# Tuning a nanobody against a minor tail protein

The target is a minor tail protein: MKPVKLGMYGKGRTSWIDFRDVITAFEPFETSGAFHGTPVPKGDGVYIHMGQMPTDERDNFRAVGPDITYVVYSYVTPIAWHVDGAGWFRTNAGHSNTTKKHMGKLCGIDFQG

The starting nanobody, numbered sequentially along its chain, is: EVQLVESGGGVVQPGGSLRLSCAASGFTFSNSFDYWYRQAAGIERELIATIYSDGSTRYVDSVKGRFTISRDNSENTMYLQMNSLRAEDTGLYYCARLDISGKGKFYWGQGTLVTVSS

Backbone model:
Amino acid sequence: MKPVKLGMYGKGRTSWIDFRDVITAFEPFETSGAFHGTPVPKGDGVYIHMGQMPTDERDNFRAVGPDITYVVYSYVTPIAWHVDGAGWFRTNAGHSNTTKKHMGKLCGIDFQG
Amino acid sequence: EVQLVESGGGVVQPGGSLRLSCAASGFTFSNSFDYWYRQAAGIERELIATIYSDGSTRYVDSVKGRFTISRDNSENTMYLQMNSLRAEDTGLYYCARLDISGKGKFYWGQGTLVTVSS
């Protein structure tokens, strides 16, 4: 499935409503920059590279890996993910301004926590 | 206060059995996924068994047929029955809980040591 092209900034900017709808429909998306998301076949989540995830989140992320069904990335780092049977999760870390803007587009998702 | 506390670890000969317990306290009756992990020296933690909210289970190949995860919701306790133990099963065994009813928080126990040695 080709990624849905969404925009972060400017005239091509996409609303949080459209990000929510694409993500919660489990459709892959990309932007011109570092913000993207993809569905994950159940079982494959054990192979996800954790990028710059904080140490205190890595064990938890690895633990749910077999049940991950979608991941949203900032650069190469997972920032939000879906766990089959448990719902949506997000990183509690987000120190860069760019990652904060990426997290802002996820405001329509009902995250655990 | 929310806690997971493992018990039942010890020294056992190859081919022996142990039963680990993980007592959960500070939780209300809740919807959770529960896990057993192990960690051998110099290796990252390995997920070995999962029990889901509906009671279904999942095991890694290295323990299938030898280990059984179970849960007693009335006692808020989960178990790992380990049979046909081998030297490579030696390690620190952790329980963990994804508390779905508790806002999806993830909790880890402190670990209980299992040594399989002749």

Nothing here is measured; every structure and outcome is a prediction.

## The three binding loops

The model suggests that swapping in F33N and Y52S leaves affinity far lower than before. In the parent sequence, the best design so far, CDR1's F33 rests on target G85 and A86, while CDR2's Y52 hydrogen-bonds to target D67. The variant has no reliable placement, and either lost ring could be responsible.

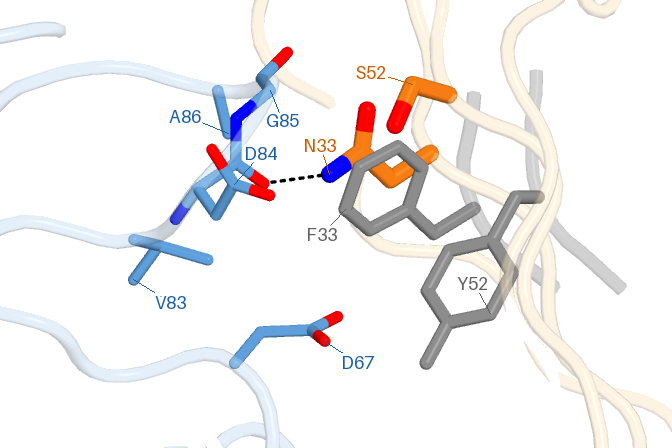
F33N and Y52S near target D67, G85 and A86, with old side chains gray, new ones orange and target residues blue. Here and below, any dashes link polar atoms that lie close in one sampled model; the discussion ignores those that don't recur across predictions.

The next step, I100P with F106A in CDR3, seems to hurt predicted binding badly. I100 lies against target A86, and F106 against target N60 and A63. Proline may distort the loop, and alanine offers less packing surface.

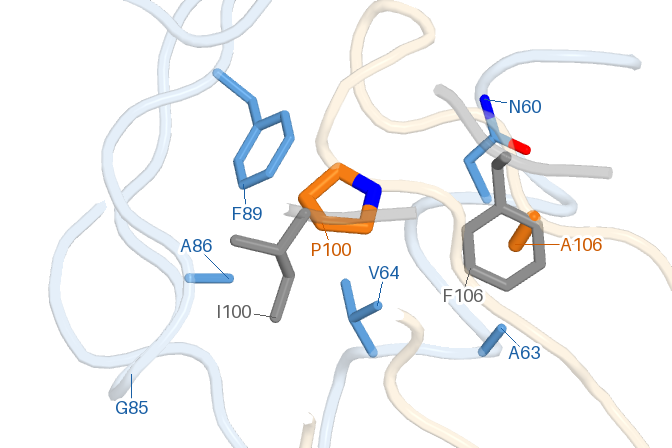
I100P and F106A near target N60, A63 and A86.

Between the parent sequence and a K103W, F106Y variant, the better predicted binder is the parent, by far. K103 makes a backbone hydrogen bond with target G113. Bulky tryptophan could disturb it, or tyrosine's hydroxyl could fit poorly beside target N60 and A63.

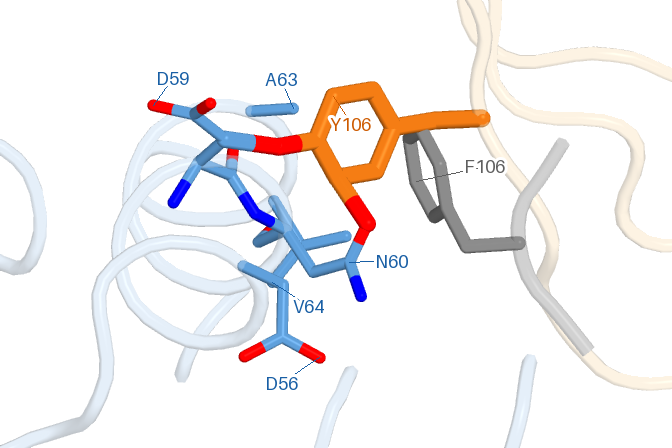
F106Y near target D59, N60 and A63.

The binder with F33N and K103G is expected to greatly underperform the parent sequence. Polar asparagine may be a poor substitute for the ring on target G85 and A86, though glycine's effect cannot be separated out.

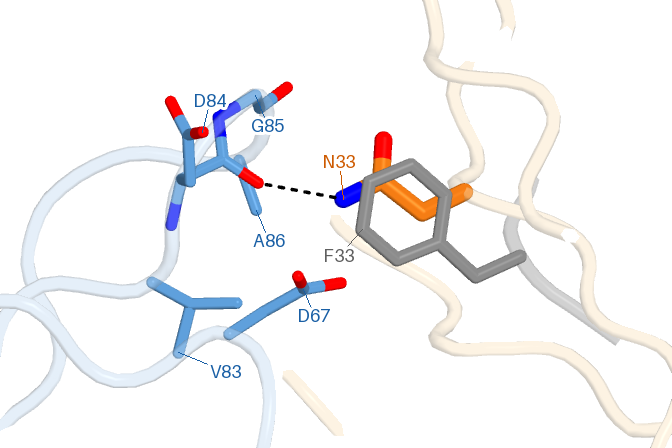
F33N near target V83, G85 and A86.

## CDR3 between helix and strands

Predicted binding after F106A alone is far worse than that of the parent sequence. The model finds no convincing complex, suggesting that this sequence depends on the ring's contact with target N60 and A63.

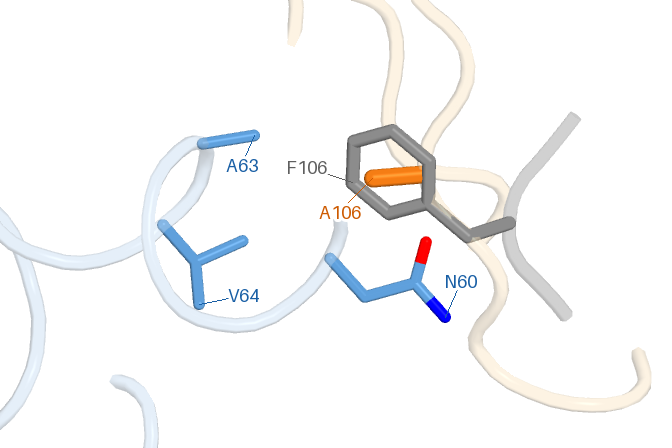
F106A near target N60, A63 and V64.

After I100Y, modelled binding remains comparable. Tyrosine keeps isoleucine's contact with target A86, and the binder backbone at 100 and 102 gains hydrogen bonds to target Q112. Binder R58 bonds to the backbone of target P66 but nears the similarly charged target K42, perhaps offsetting the gains. The parent keeps I100.

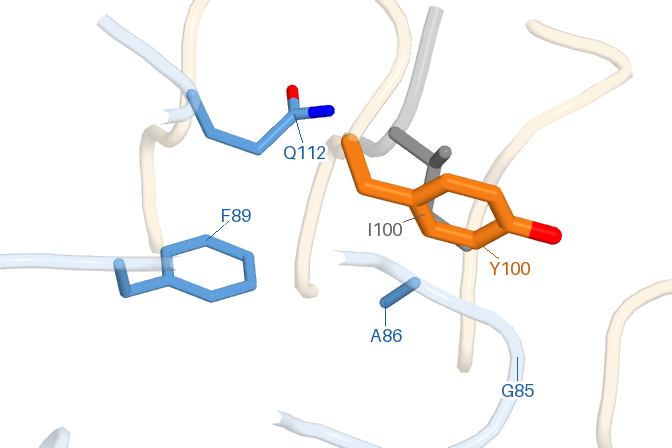
I100Y near target A86, F89 and Q112.

The model suggests that I100L with F106V leaves affinity much lower. Both swaps stay hydrophobic, so the problem may be shape: leucine branches differently against target A86, and valine has less reach toward target N60 and A63.

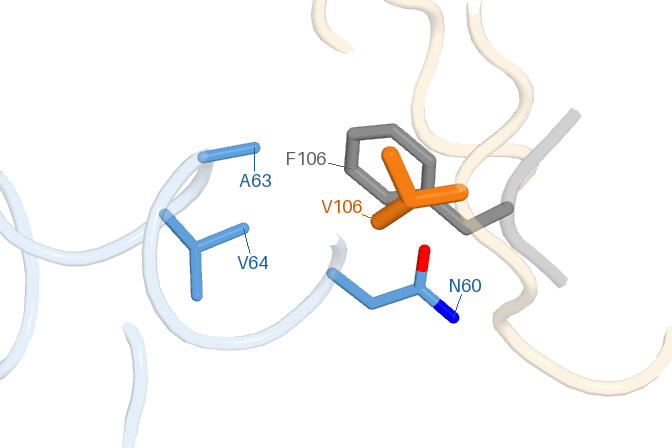
F106V near target N60, A63 and V64.

Combining L98F and G102N seems to help predicted binding. Where L98 meets only target F89, F98 also reaches target V64 and V83, a nonpolar patch well suited to a ring. Position 102 makes no lasting contact either way, so F98 is the likelier cause, though it is not tested alone. Binder Y37 loses its hold on target A63, and W108 its hydrogen bond to target N60. Both swaps enter the parent sequence.

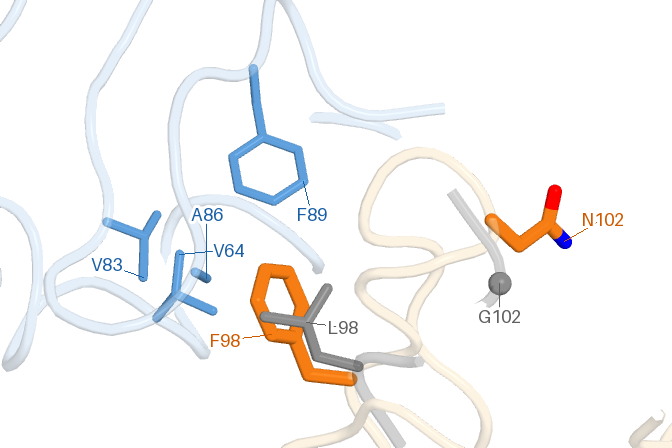
L98F and G102N with target V64, V83 and F89.

## CDR1 and CDR3 around the nonpolar patch

Of the parent sequence and a Y35W, F106Y variant, the model strongly prefers the parent. Y35 only grazes target A63 and V64, but tryptophan may still be too wide there. The added hydroxyl at 106, by target N60, is another suspect.

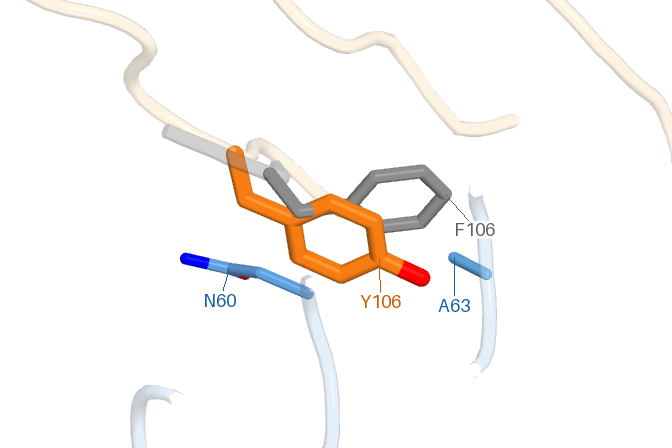
F106Y, overlaid on the parent's pose, near target N60 and A63.

The binder with F33I and K103N is predicted to fall far short of the parent sequence. F33 now covers target V83 as well as G85 and A86, and K103 leans on target G113. Either replacement could disrupt that packing.

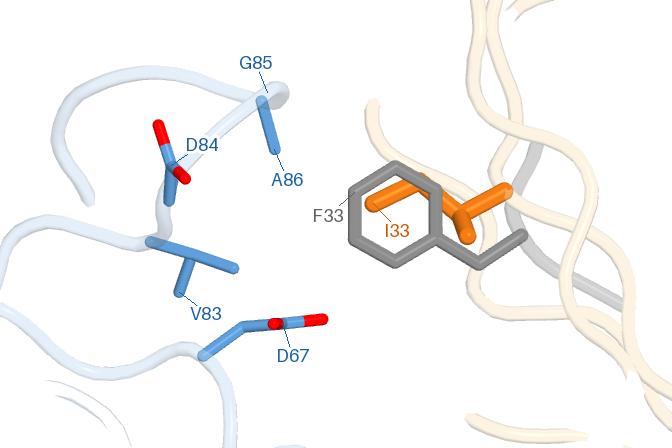
F33I near target V83, G85 and A86.

Computed binding after F98E and K103I is much worse than the parent's. Glutamate would put a charge among target V64, V83 and F89, which is probably costly. Isoleucine may also alter the contact with target G113.

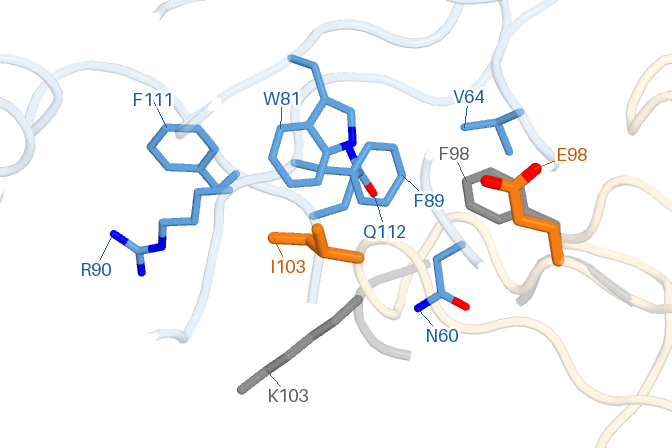
F98E and K103I, overlaid on the parent's pose, with target V64, F89 and Q112.

After F33V alone, predicted binding deteriorates sharply. Valine is short and branches right beside the backbone, so it may fail to reach the surface that phenylalanine covers around target A86. Being hydrophobic is apparently not enough.

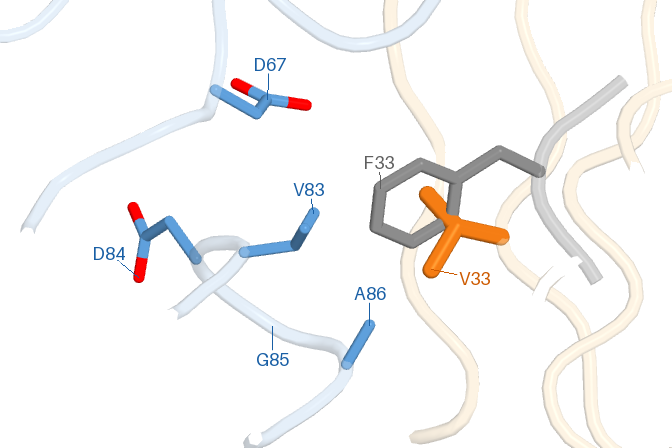
F33V near target V83, G85 and A86.

The model suggests that F33Y with G104L leaves affinity far lower. Tyrosine adds a polar group to a largely nonpolar contact. G104 just brushes target N60 and F89, where a leucine side chain might not fit.

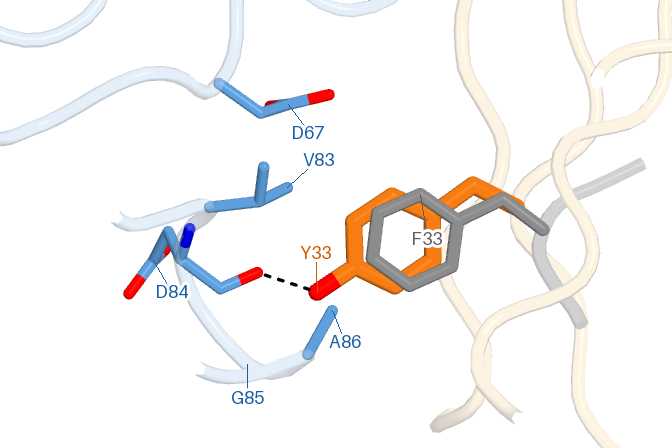
F33Y near target V83, D84 and A86.

Pairing Y35G with F98L seems to hurt predicted binding severely. Leucine previously reached only target F89, and glycine removes the ring beside target A63 and V64. Together they may leave that part of the helix poorly covered.

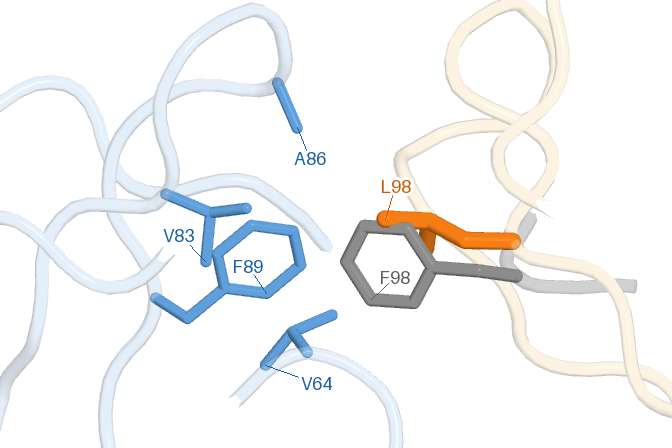
F98L near target V64, V83 and F89.

## The target helix and its flanks

Between the current parent sequence and its F106A variant, the better predicted binder is the variant. Alanine gives up target A63 but still touches target N60, now with a backbone hydrogen bond too. Binder Y35 settles against target V64 and bonds to target D67, while Y37 regains its bond to the backbone of target A63.

The same swap was very damaging before F98 and N102 arrived. Perhaps with F98 anchoring the loop, removing the ring lets the binder sit closer to the helix. A106 is carried forward.

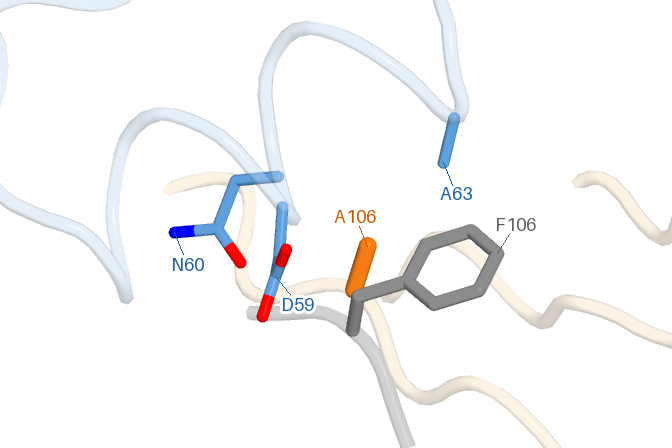
F106A near target D59, N60 and A63.

The binder with R58S and A106N is expected to underperform the parent sequence by a wide margin. Serine removes a positive charge near target K42, which ought to be welcome. Asparagine might upset the close approach to target N60, but the contacts do not settle the cause.

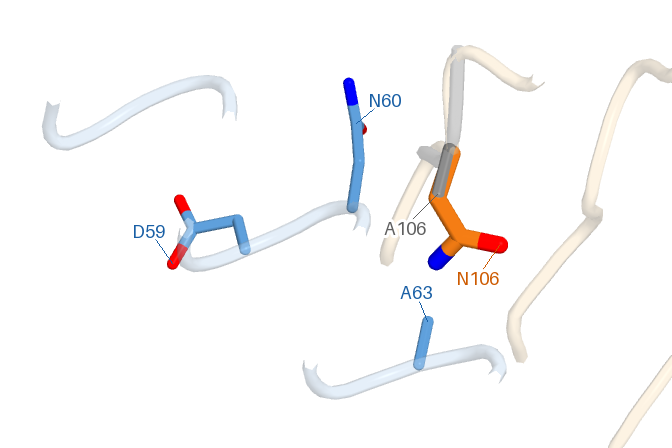
A106N near target D59, N60 and A63.

Predicted binding after F33L and K103G is better than that of the parent sequence. Both positions actually touch less: L33 keeps only target A86, and G103 merely skims target G113 and its surroundings.

The gains lie elsewhere. Binder Y52 hydrogen-bonds to target K42, the G104 backbone bonds to target N60, and F98 trades target V83 for N60. A smaller residue at 33 and a more flexible CDR3 may allow this shift, though neither swap can be credited alone. Both are kept.

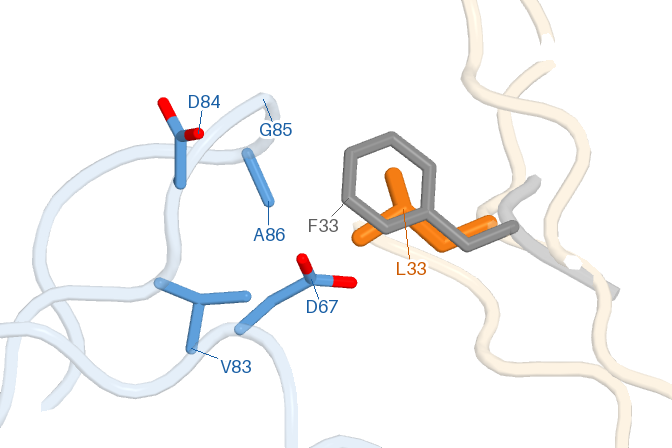
F33L near target V83, G85 and A86.

After Y35R and A106D, modelled binding deteriorates steeply. Arginine replaces a ring that lies along target A63, V64 and D67. Aspartate brings a negative charge to the contact with target N60, next to the acidic target D59. Either could explain the loss.

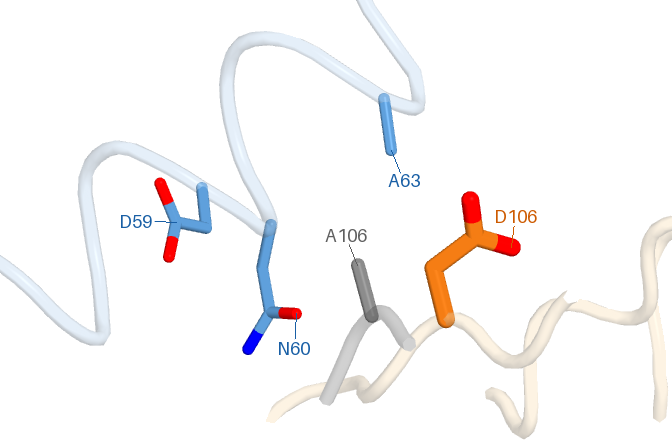
A106D near target D59, N60 and A63.

## The whole interface

The best design carries F33L, L98F, G102N, K103G and F106A, and is predicted to bind far better than the start, with a confidently modelled interface.

Its sequence is: EVQLVESGGGVVQPGGSLRLSCAASGFTFSNSLDYWYRQAAGIERELIATIYSDGSTRYVDSVKGRFTISRDNSENTMYLQMNSLRAEDTGLYYCARFDISNGGKAYWGQGTLVTVSS

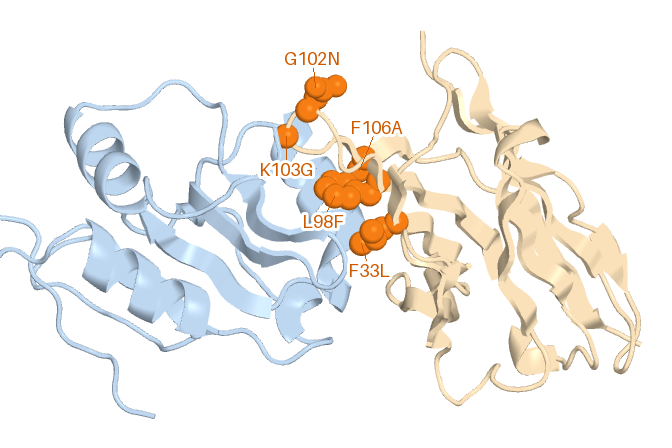
The final complex, with the target pale blue, the binder pale orange and side chains that differ from the start as orange spheres.

The predictions favor a binder that lies close along the target helix from N60 to D67. They prefer phenylalanine at binder position 98, against target V64 and F89. With that ring present, they favor small CDR3 residues: glycine at 103 and 104 and alanine at 106, with the backbones of 104 and 106 bonding to target N60.

Binder tyrosines supply the other hydrogen bonds: Y35 and Y52 to target D67, Y52 to target K42, and Y37 to the helix backbone. Nonpolar L33 and I100 cover target A86, and tyrosine is tolerated at 100 in the starting design. Framework residues L47 and W108 add packing along the helix.

The model argues against valine at 33, and against shrinking 106 in the starting CDR3. With less certainty, since these swaps come in pairs, it also disfavors charges at 35, 98 and 106, bulk at 104, proline at 100, and asparagine, isoleucine or tyrosine at 33.